# Minibinder substitutions against Halomonas FlhE

Target, the flagellar protein FlhE from Halomonas (possibly a single domain of it): MLGCWRYMIGVLVLALASSSLAHGASSSWVTHVPGLTVAMSDRASRSEAVSPPAGAAVPGAVIERIQWQYQHAPGAQINAWLCHSERCVPLSGMRGETRALSGARATMPLHFQFALRPGQRPVRVKGLQMIINYQ

Starting minibinder, 91 residues: DEEVDVDEDEYNIELFDALLYNVKTGKLKDIEVYLYMPKDPEYLGDIHIIKFGKNAKPRNIKLIPKGDYFSFKLKGKTYYLKFTKYKKRVN

Folding the sequences together gives this model.
């Protein structure tokens, strides 16, 4: 009974420590991206590209999922993408998460792209944010 | 289409390369345009403030969407405007 209790306490402490280290050092990073004006429909307007901070992702780390968001005036009709190098995946709505870039190199830059839908006048997007979970 | 006195602190001034087409003459020009976007993102209107070149004055322009370009009138003449490249915010 005493040895089982001591093992359970030791396992809990080790598990908490492992979770903290993985989460804080190598599990995710957050970035905010400057806003932009979208005025073209036949070609995308691209945001600034963002890369992980030094030490956030090691060589060989891969993207698991990305939580993303941006803001525009209600009723604006735009198409949005999240891009890893030349690979772009479509985004639906003004916030969500995607696994479509799962397995892509976590050390490579990411950016948003936007285009006007037909009939939309120029519109500003702001509040661009990504939370990148990687393994 | 009237020249407008603008409080630039209320706008993001966005520089674009664009194509400008005069419908009557058929003249097509590469130009730089300054699109004044309100900092308040709630506005969705059909009138925009645009400066056609660095040394021009800003004007109220009603943009009418036409597929991948816009139509507008200025001083009784019809033009097409197609933004081709975002360059920078200048303010």
């Amino acid at each position: 009974m005493l040895g089982c209790w001591r093992y359970m306490i030791g396992v809990l402490v080790l598990a908490l420590a492992s979770s903290s280290l993985a989460h804080g050092a190598s599990s995710s990073w957050v970035t905010h991206v400057p806003g932009l004006t979208v005025a073209m429909s036949d070609r995308a307007s691209r945001s600034e590209a963002v890369s992980p901070p030094a030490g956030a992702a090691v060589p060989g780390a891969v993207i698991e999922r990305i939580q993303w968001q941006y803001q525009h005036a209600p009723g604006a009709q735009i198409n949005a993408w999240l891009c890893h190098s030349e690979r772009c995946v479509p985004l639906s709505g003004m916030r969500g998460e995607t696994r479509a870039l799962s397995g892509a190199r976590a050390t490579m830059p990411l950016h948003f792209q936007f285009a006007l839908r037909p009939g939309q006048r120029p519109v500003r997007v702001k509040g661009l944010q990504m939370i990148i979970n990687y393994q | 289409d009237e020249e407008v006195d603008v409080d630039e602190d209320e706008y993001n001034i966005e520089l674009f390369d664009a194509l400008l087409y005069n419908v009557k003459t058929g003249k097509l020009k590469d130009i730089e345009v300054y699109l004044y976007m309100p900092k308040d993102p709630e506005y969705l209107g059909d009138i925009h403030i645009i400066k056609f070149g660095k040394n021009a004055k800003p004007r109220n322009i009603k943009l009418i969407p036409k597929g991948d370009y816009f139509s507008f009138k200025l001083k009784g003449k019809t033009y097409y405007l197609k933004f081709t490249k975002y360059k920078k915010r200048v303010n």

The site comprised three stretches of FlhE: Thr37 to Arg43, the loop from Gln71 to Ala76, and Leu116 to Lys126. Target Ala39, Met40 and Pro122 offered nonpolar surface, while Arg121, Arg124 and Lys126 made the last stretch basic. All structures and outcomes were computed from models of the complex, and none was measured.

## Phe70Tyr

Substituting tyrosine for binder Phe70, in strand 6, was predicted to be deleterious. The ring stayed against target Arg121 and Pro122 and gained a hydrogen bond to the Gln120 backbone. However, binder Asp46 and Leu63 lost their contacts with that stretch, which may have outweighed the gains.

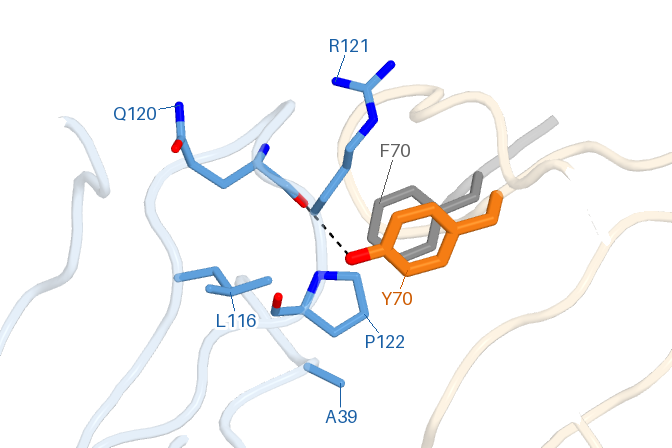
Phe70Tyr, with the old side chain gray, the new one orange, and target residues including Gln120, Arg121 and Pro122 blue. Dashes in these pictures mark polar contacts in a single prediction; only those that persist from model to model count as bonds in the text.

## Leu44Ser and Leu63Glu

The binder loop substitutions Leu44Ser and Leu63Glu were expected to reduce affinity sharply. Leu44 had rested on target Ala73, Gly75 and Ala76, whereas serine only grazed Ala73. Glu63 formed a salt bridge with target Arg121 but lost leucine's backbone hydrogen bond to it and the contact with Pro122. Either substitution could have been responsible.

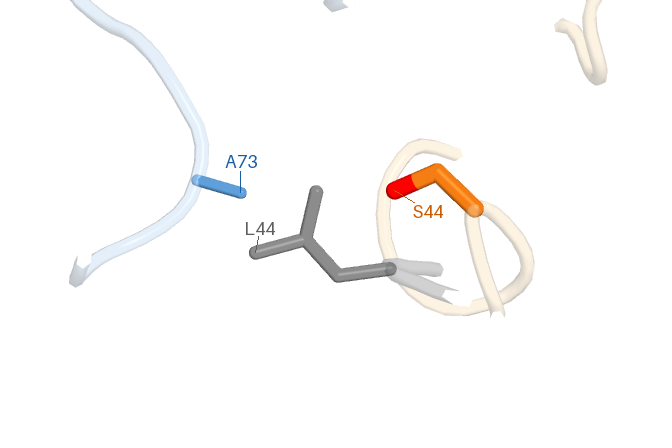
Leu44Ser near target Ala73, with the old binder superimposed on the new pose.

## Glu14Asp and His48Phe

The design with Glu14Asp in strand 1 and His48Phe in strand 3 ranked higher and became the current lead. Both positions kept their target partners: Thr37 and Arg124 for Asp14, Arg121 and Pro122 for Phe48. Binder Asn12 also came against Arg124. A less polar ring may suit the proline surface, but neither substitution was tested alone.

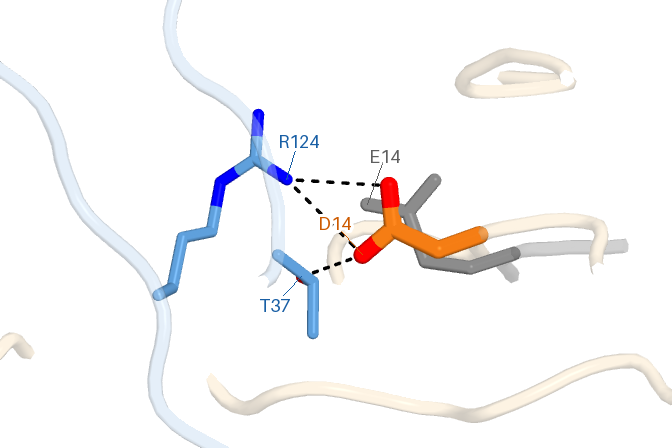
Glu14Asp beside target Thr37 and Arg124.

## Phe83His

Phe83His, in binder strand 7, was predicted to destabilize the complex severely. Phenylalanine had covered target Ala39 and Met40, and with histidine the binder could not be placed reliably. A polar ring was probably a poor match for this hydrophobic patch.

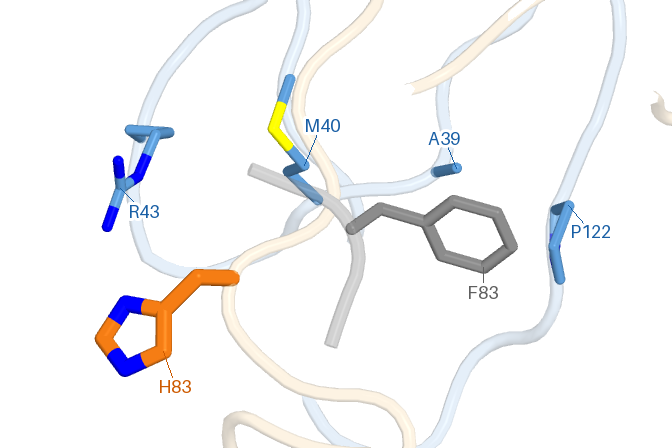
Phe83His overlaid on the earlier pose, near target Ala39, Met40, Arg43 and Pro122.

## Phe83Asn

With Phe83Asn, the design ranked far lower than the current lead. A small amide replaced the ring that had lain on target Ala39 and Met40, and the binding mode again became uncertain, consistent with a need for nonpolar bulk.

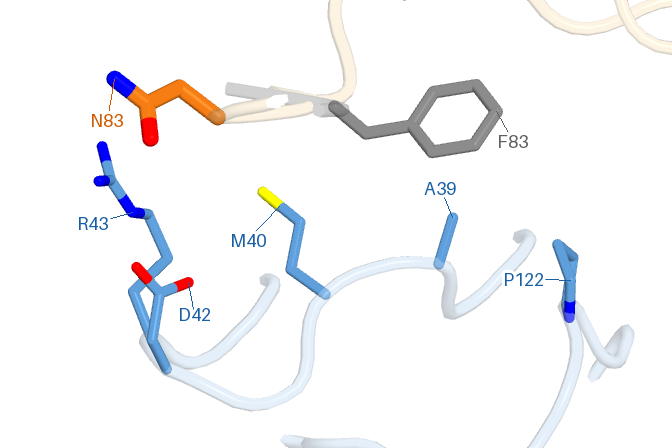
Phe83Asn overlaid on the earlier pose, with target residues including Ala39, Met40 and Asp42.

## Phe48Val and Leu63Gln

A design combining Phe48Val and Leu63Gln was predicted to bind much more weakly. Valine lost the ring's contacts with target Arg121 and Pro122. Gln63 preserved the backbone hydrogen bond to Arg121 but also left Pro122, and binder strand 1 lost packing on target Thr37 and Arg124. Uncovering the proline plausibly contributed.

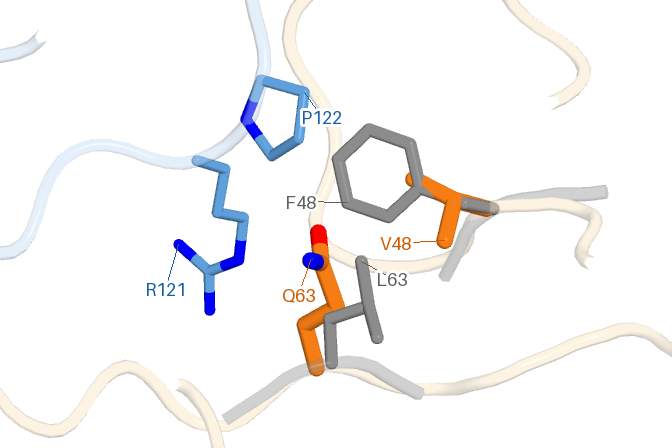
Leu63Gln and Phe48Val beside target Arg121 and Pro122.

## Pro65Trp

Pro65Trp, in binder strand 5, was predicted to be strongly deleterious. Proline had fitted against target Gly119 and Arg121, whereas the tryptophan design found no dependable placement. The indole may have been too large, or proline's backbone constraint may have mattered.

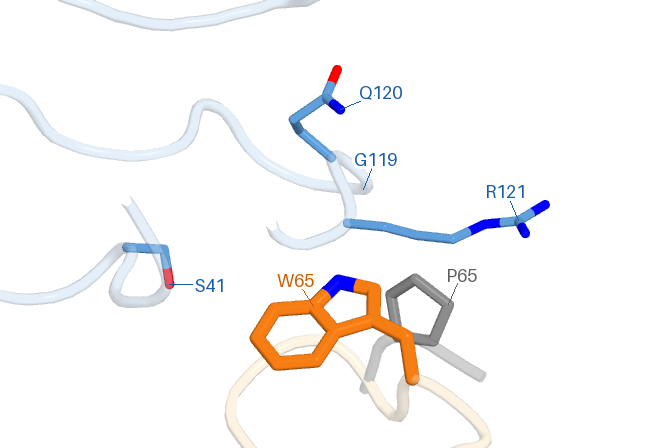
Pro65Trp with target Ser41, Gly119, Gln120 and Arg121.

## Phe83Ser

A large reduction in affinity was expected from Phe83Ser. The model gave no trustworthy arrangement of the complex, presumably because serine offered little to replace the ring on target Ala39 and Met40.

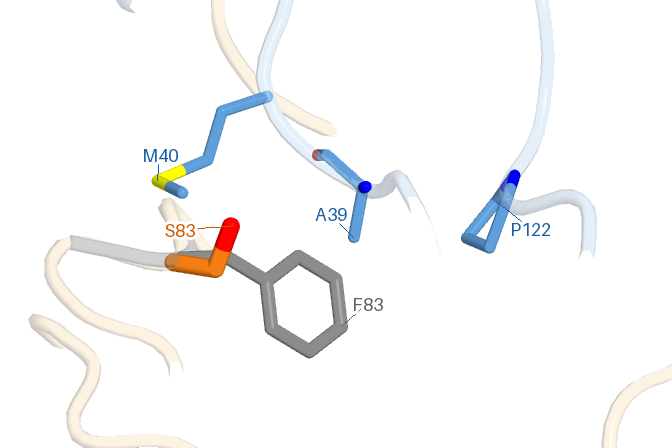
Phe83Ser overlaid on the earlier pose, near target Ala39, Met40 and Pro122.

## Lys39Glu and Phe70Tyr

Together, Lys39Glu and Phe70Tyr were predicted to be beneficial, and both entered the current lead. Binder loop residue 39 only brushed target Lys126 before and after, though reversing its charge may have eased repulsion. Tyr70 again bonded to the target Gln120 backbone, this time without costing binder Asp46 and Leu63 their contacts. The contrast with the earlier Phe70Tyr design could reflect Glu39 or the changed background.

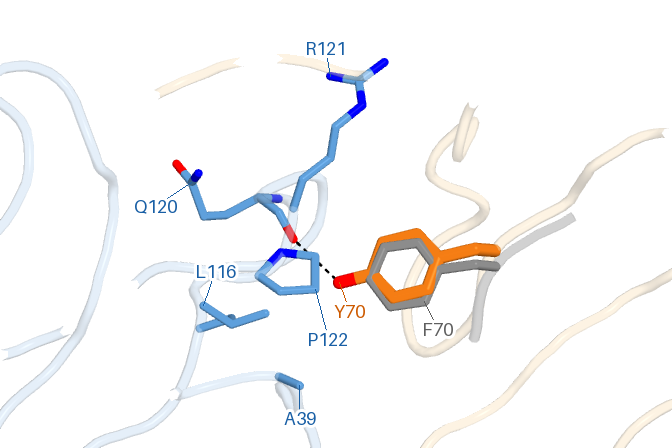
Phe70Tyr among target Ala39, Leu116, Gln120, Arg121 and Pro122.

## Lys87Ile

Lys87Ile, in binder strand 7, was predicted to be neutral and was not kept. Neither side chain engaged the target consistently, which probably explains the indifference.

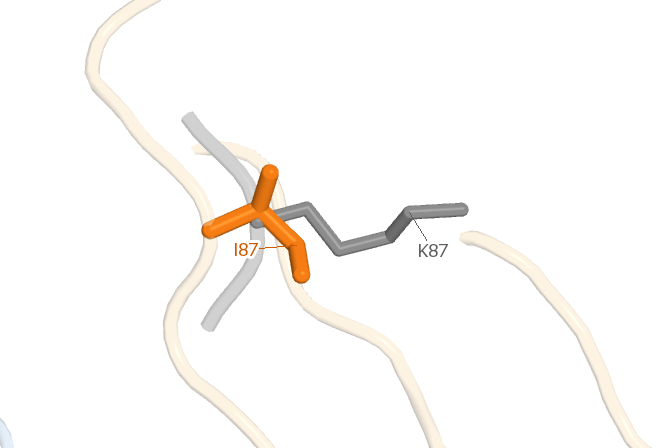
Lys87Ile, with no target residue close enough to draw.

## Asp14Glu and Phe83Val

The design with Asp14Glu and Phe83Val ranked far lower. The binder docked differently: Glu14 paired with target Arg121 instead of Thr37 and Arg124, and residue 83 moved from target Ala39 to Pro74 and Gly75. Since Glu14 had been compatible with the starting pose, valine was the likelier cause, suggesting that hydrophobicity alone was insufficient at position 83.

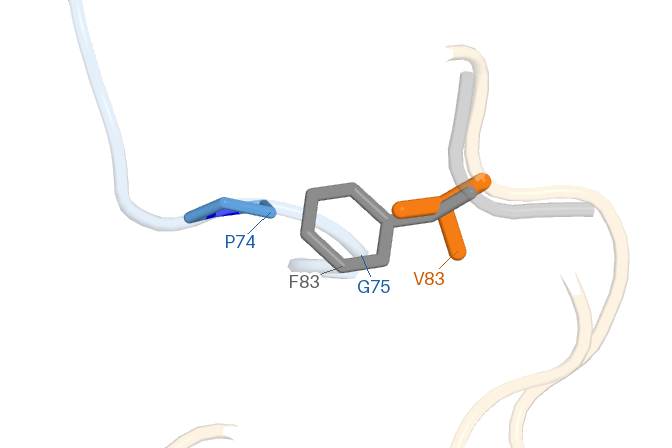
Phe83Val near target Pro74 and Gly75, with the old binder superimposed on the new pose.

## Tyr43Glu

The binder loop substitution Tyr43Glu left predicted affinity about the same and was not adopted. Only a glancing contact with target Ala73 was lost, while binder Asp14 gained a hydrogen bond to the target Thr37 backbone.

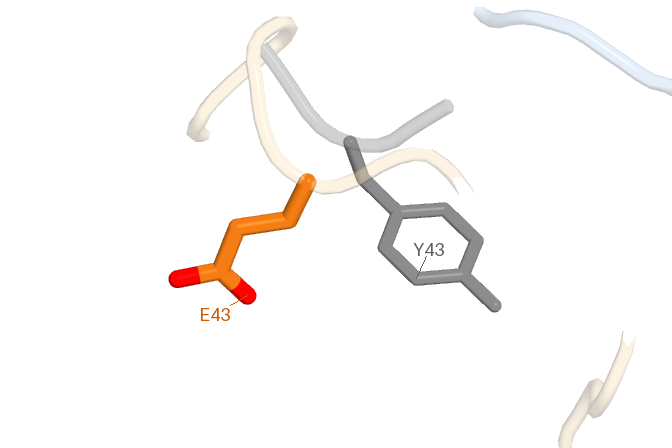
Tyr43Glu, with no target residue within drawing distance.

## Pro65His

Pro65His was predicted to destabilize the complex. Histidine stayed on target Gly119 and hydrogen-bonded to its backbone, but gave up proline's contact with Arg121. As with tryptophan, the result suggested that a compact, rigid residue fitted better here.

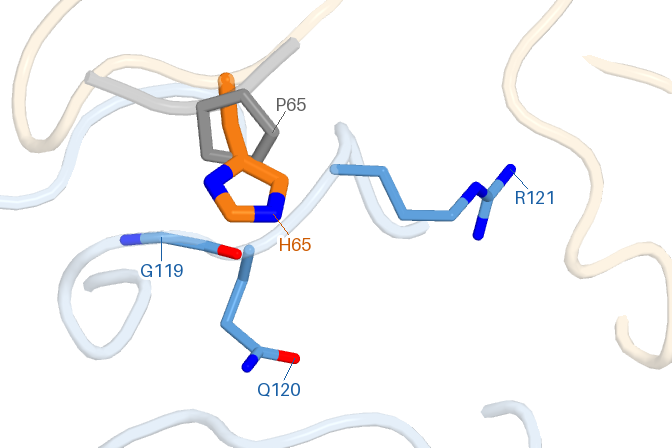
Pro65His beside target Gly119, Gln120 and Arg121.

## Asp46Gln and Leu63Glu

With the loop substitutions Asp46Gln and Leu63Glu, the binder was predicted to bind more weakly. Its residues 46 and 48 both lost their packing against target Arg121. Glu63 again traded the backbone hydrogen bond and the Pro122 contact for a salt bridge with Arg121, apparently too little compensation.

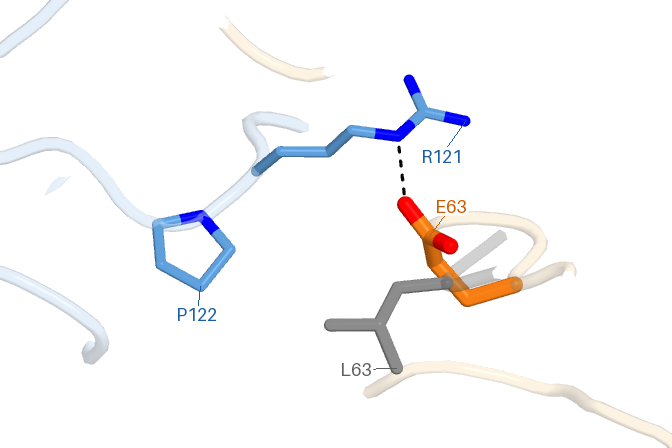
Leu63Glu beside target Arg121 and Pro122.

## Asp46Asn and Tyr70Phe

Asp46Asn with Tyr70Phe ranked about level with the current lead, which was retained. Asn46 kept only marginal contact with target Arg121, and Phe70 lost the bond to Gln120 while staying on Arg121 and Pro122. Unless the effects cancelled, neither the Asp46 charge nor the Tyr70 hydroxyl contributed much.

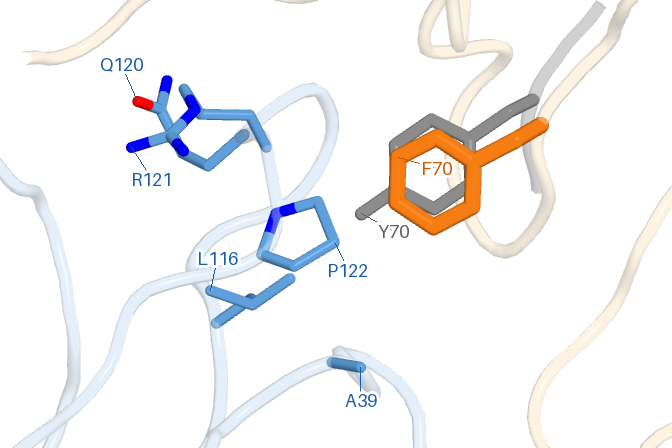
Tyr70Phe with target residues including Gln120, Arg121 and Pro122.

## Leu44Ala

Leu44Ala was predicted to be neutral and was not carried forward. Packing on target Ala73, Gly75 and Ala76 shrank to a light touch on Ala73, so it appeared dispensable. This pointed toward Leu63Glu as the main liability in the earlier pairing with Leu44Ser, although serine need not behave like alanine.

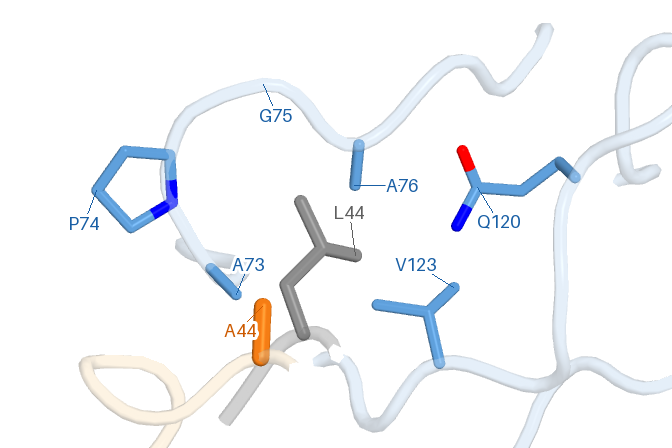
Leu44Ala by the target loop from Ala73 to Ala76.

## Asn12Asp

Asn12Asp, in binder strand 1, was expected to enhance affinity and joined the current lead. Aspartate kept the packing on target Arg124 and added a salt bridge, a plausible source of the gain with almost no change in size. Elsewhere, binder Tyr70 switched its hydrogen bonding from target Gln120 to Ser41 and the Ala39 backbone. Binder Asp68 lost its bond to Ser41, and binder Lys82 settled against target Asp42.

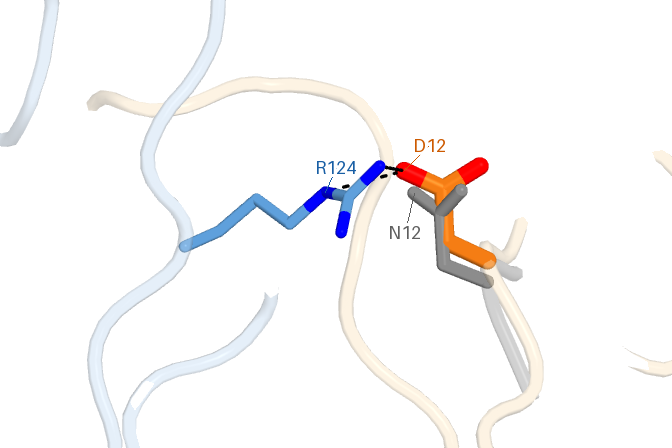
Asn12Asp beside target Arg124.

## Asn12Asp, Glu14Asp, Lys39Glu, His48Phe and Phe70Tyr combined

The best design overall carried these five substitutions, ranked far higher than the start, and had a confidently predicted interface.

Final sequence: DEEVDVDEDEYDIDLFDALLYNVKTGKLKDIEVYLYMPEDPEYLGDIFIIKFGKNAKPRNIKLIPKGDYYSFKLKGKTYYLKFTKYKKRVN

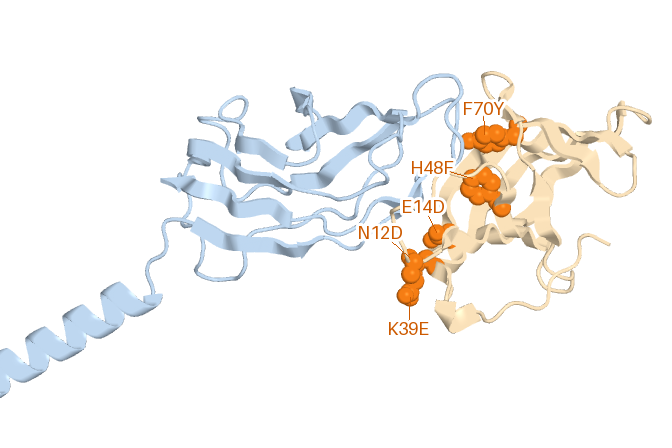
The whole final complex, with the target pale blue, the binder pale orange and the substituted side chains as orange spheres.

## What the predictions favored

The predictions favored a large nonpolar ring at binder position 83, over target Ala39 and Met40. Every design lacking Phe83 ranked far lower, with an uncertain or altered pose. They also favored close packing around target Arg121 and Pro122, supplied by binder Phe48, Leu63, Pro65 and either phenylalanine or tyrosine at 70. The evidence for positions 48 and 63 came only from paired substitutions.

Acidic side chains appeared to suit the region around target Arg124 and Lys126, most clearly binder Asp12. Asp14, which ended hydrogen-bonded to target Thr37, and Glu39, whose backbone bonded to Lys126, were never assessed alone. Binder positions 43, 44 and 87 each tolerated a substitution and may offer room for variation.

The changes to avoid were smaller or polar residues at 83, bulky replacements for Pro65, and polar replacements for Leu63. Designs that gained a hydrogen bond or salt bridge while surrendering packing on target Arg121 or Pro122 were consistently predicted to bind more weakly.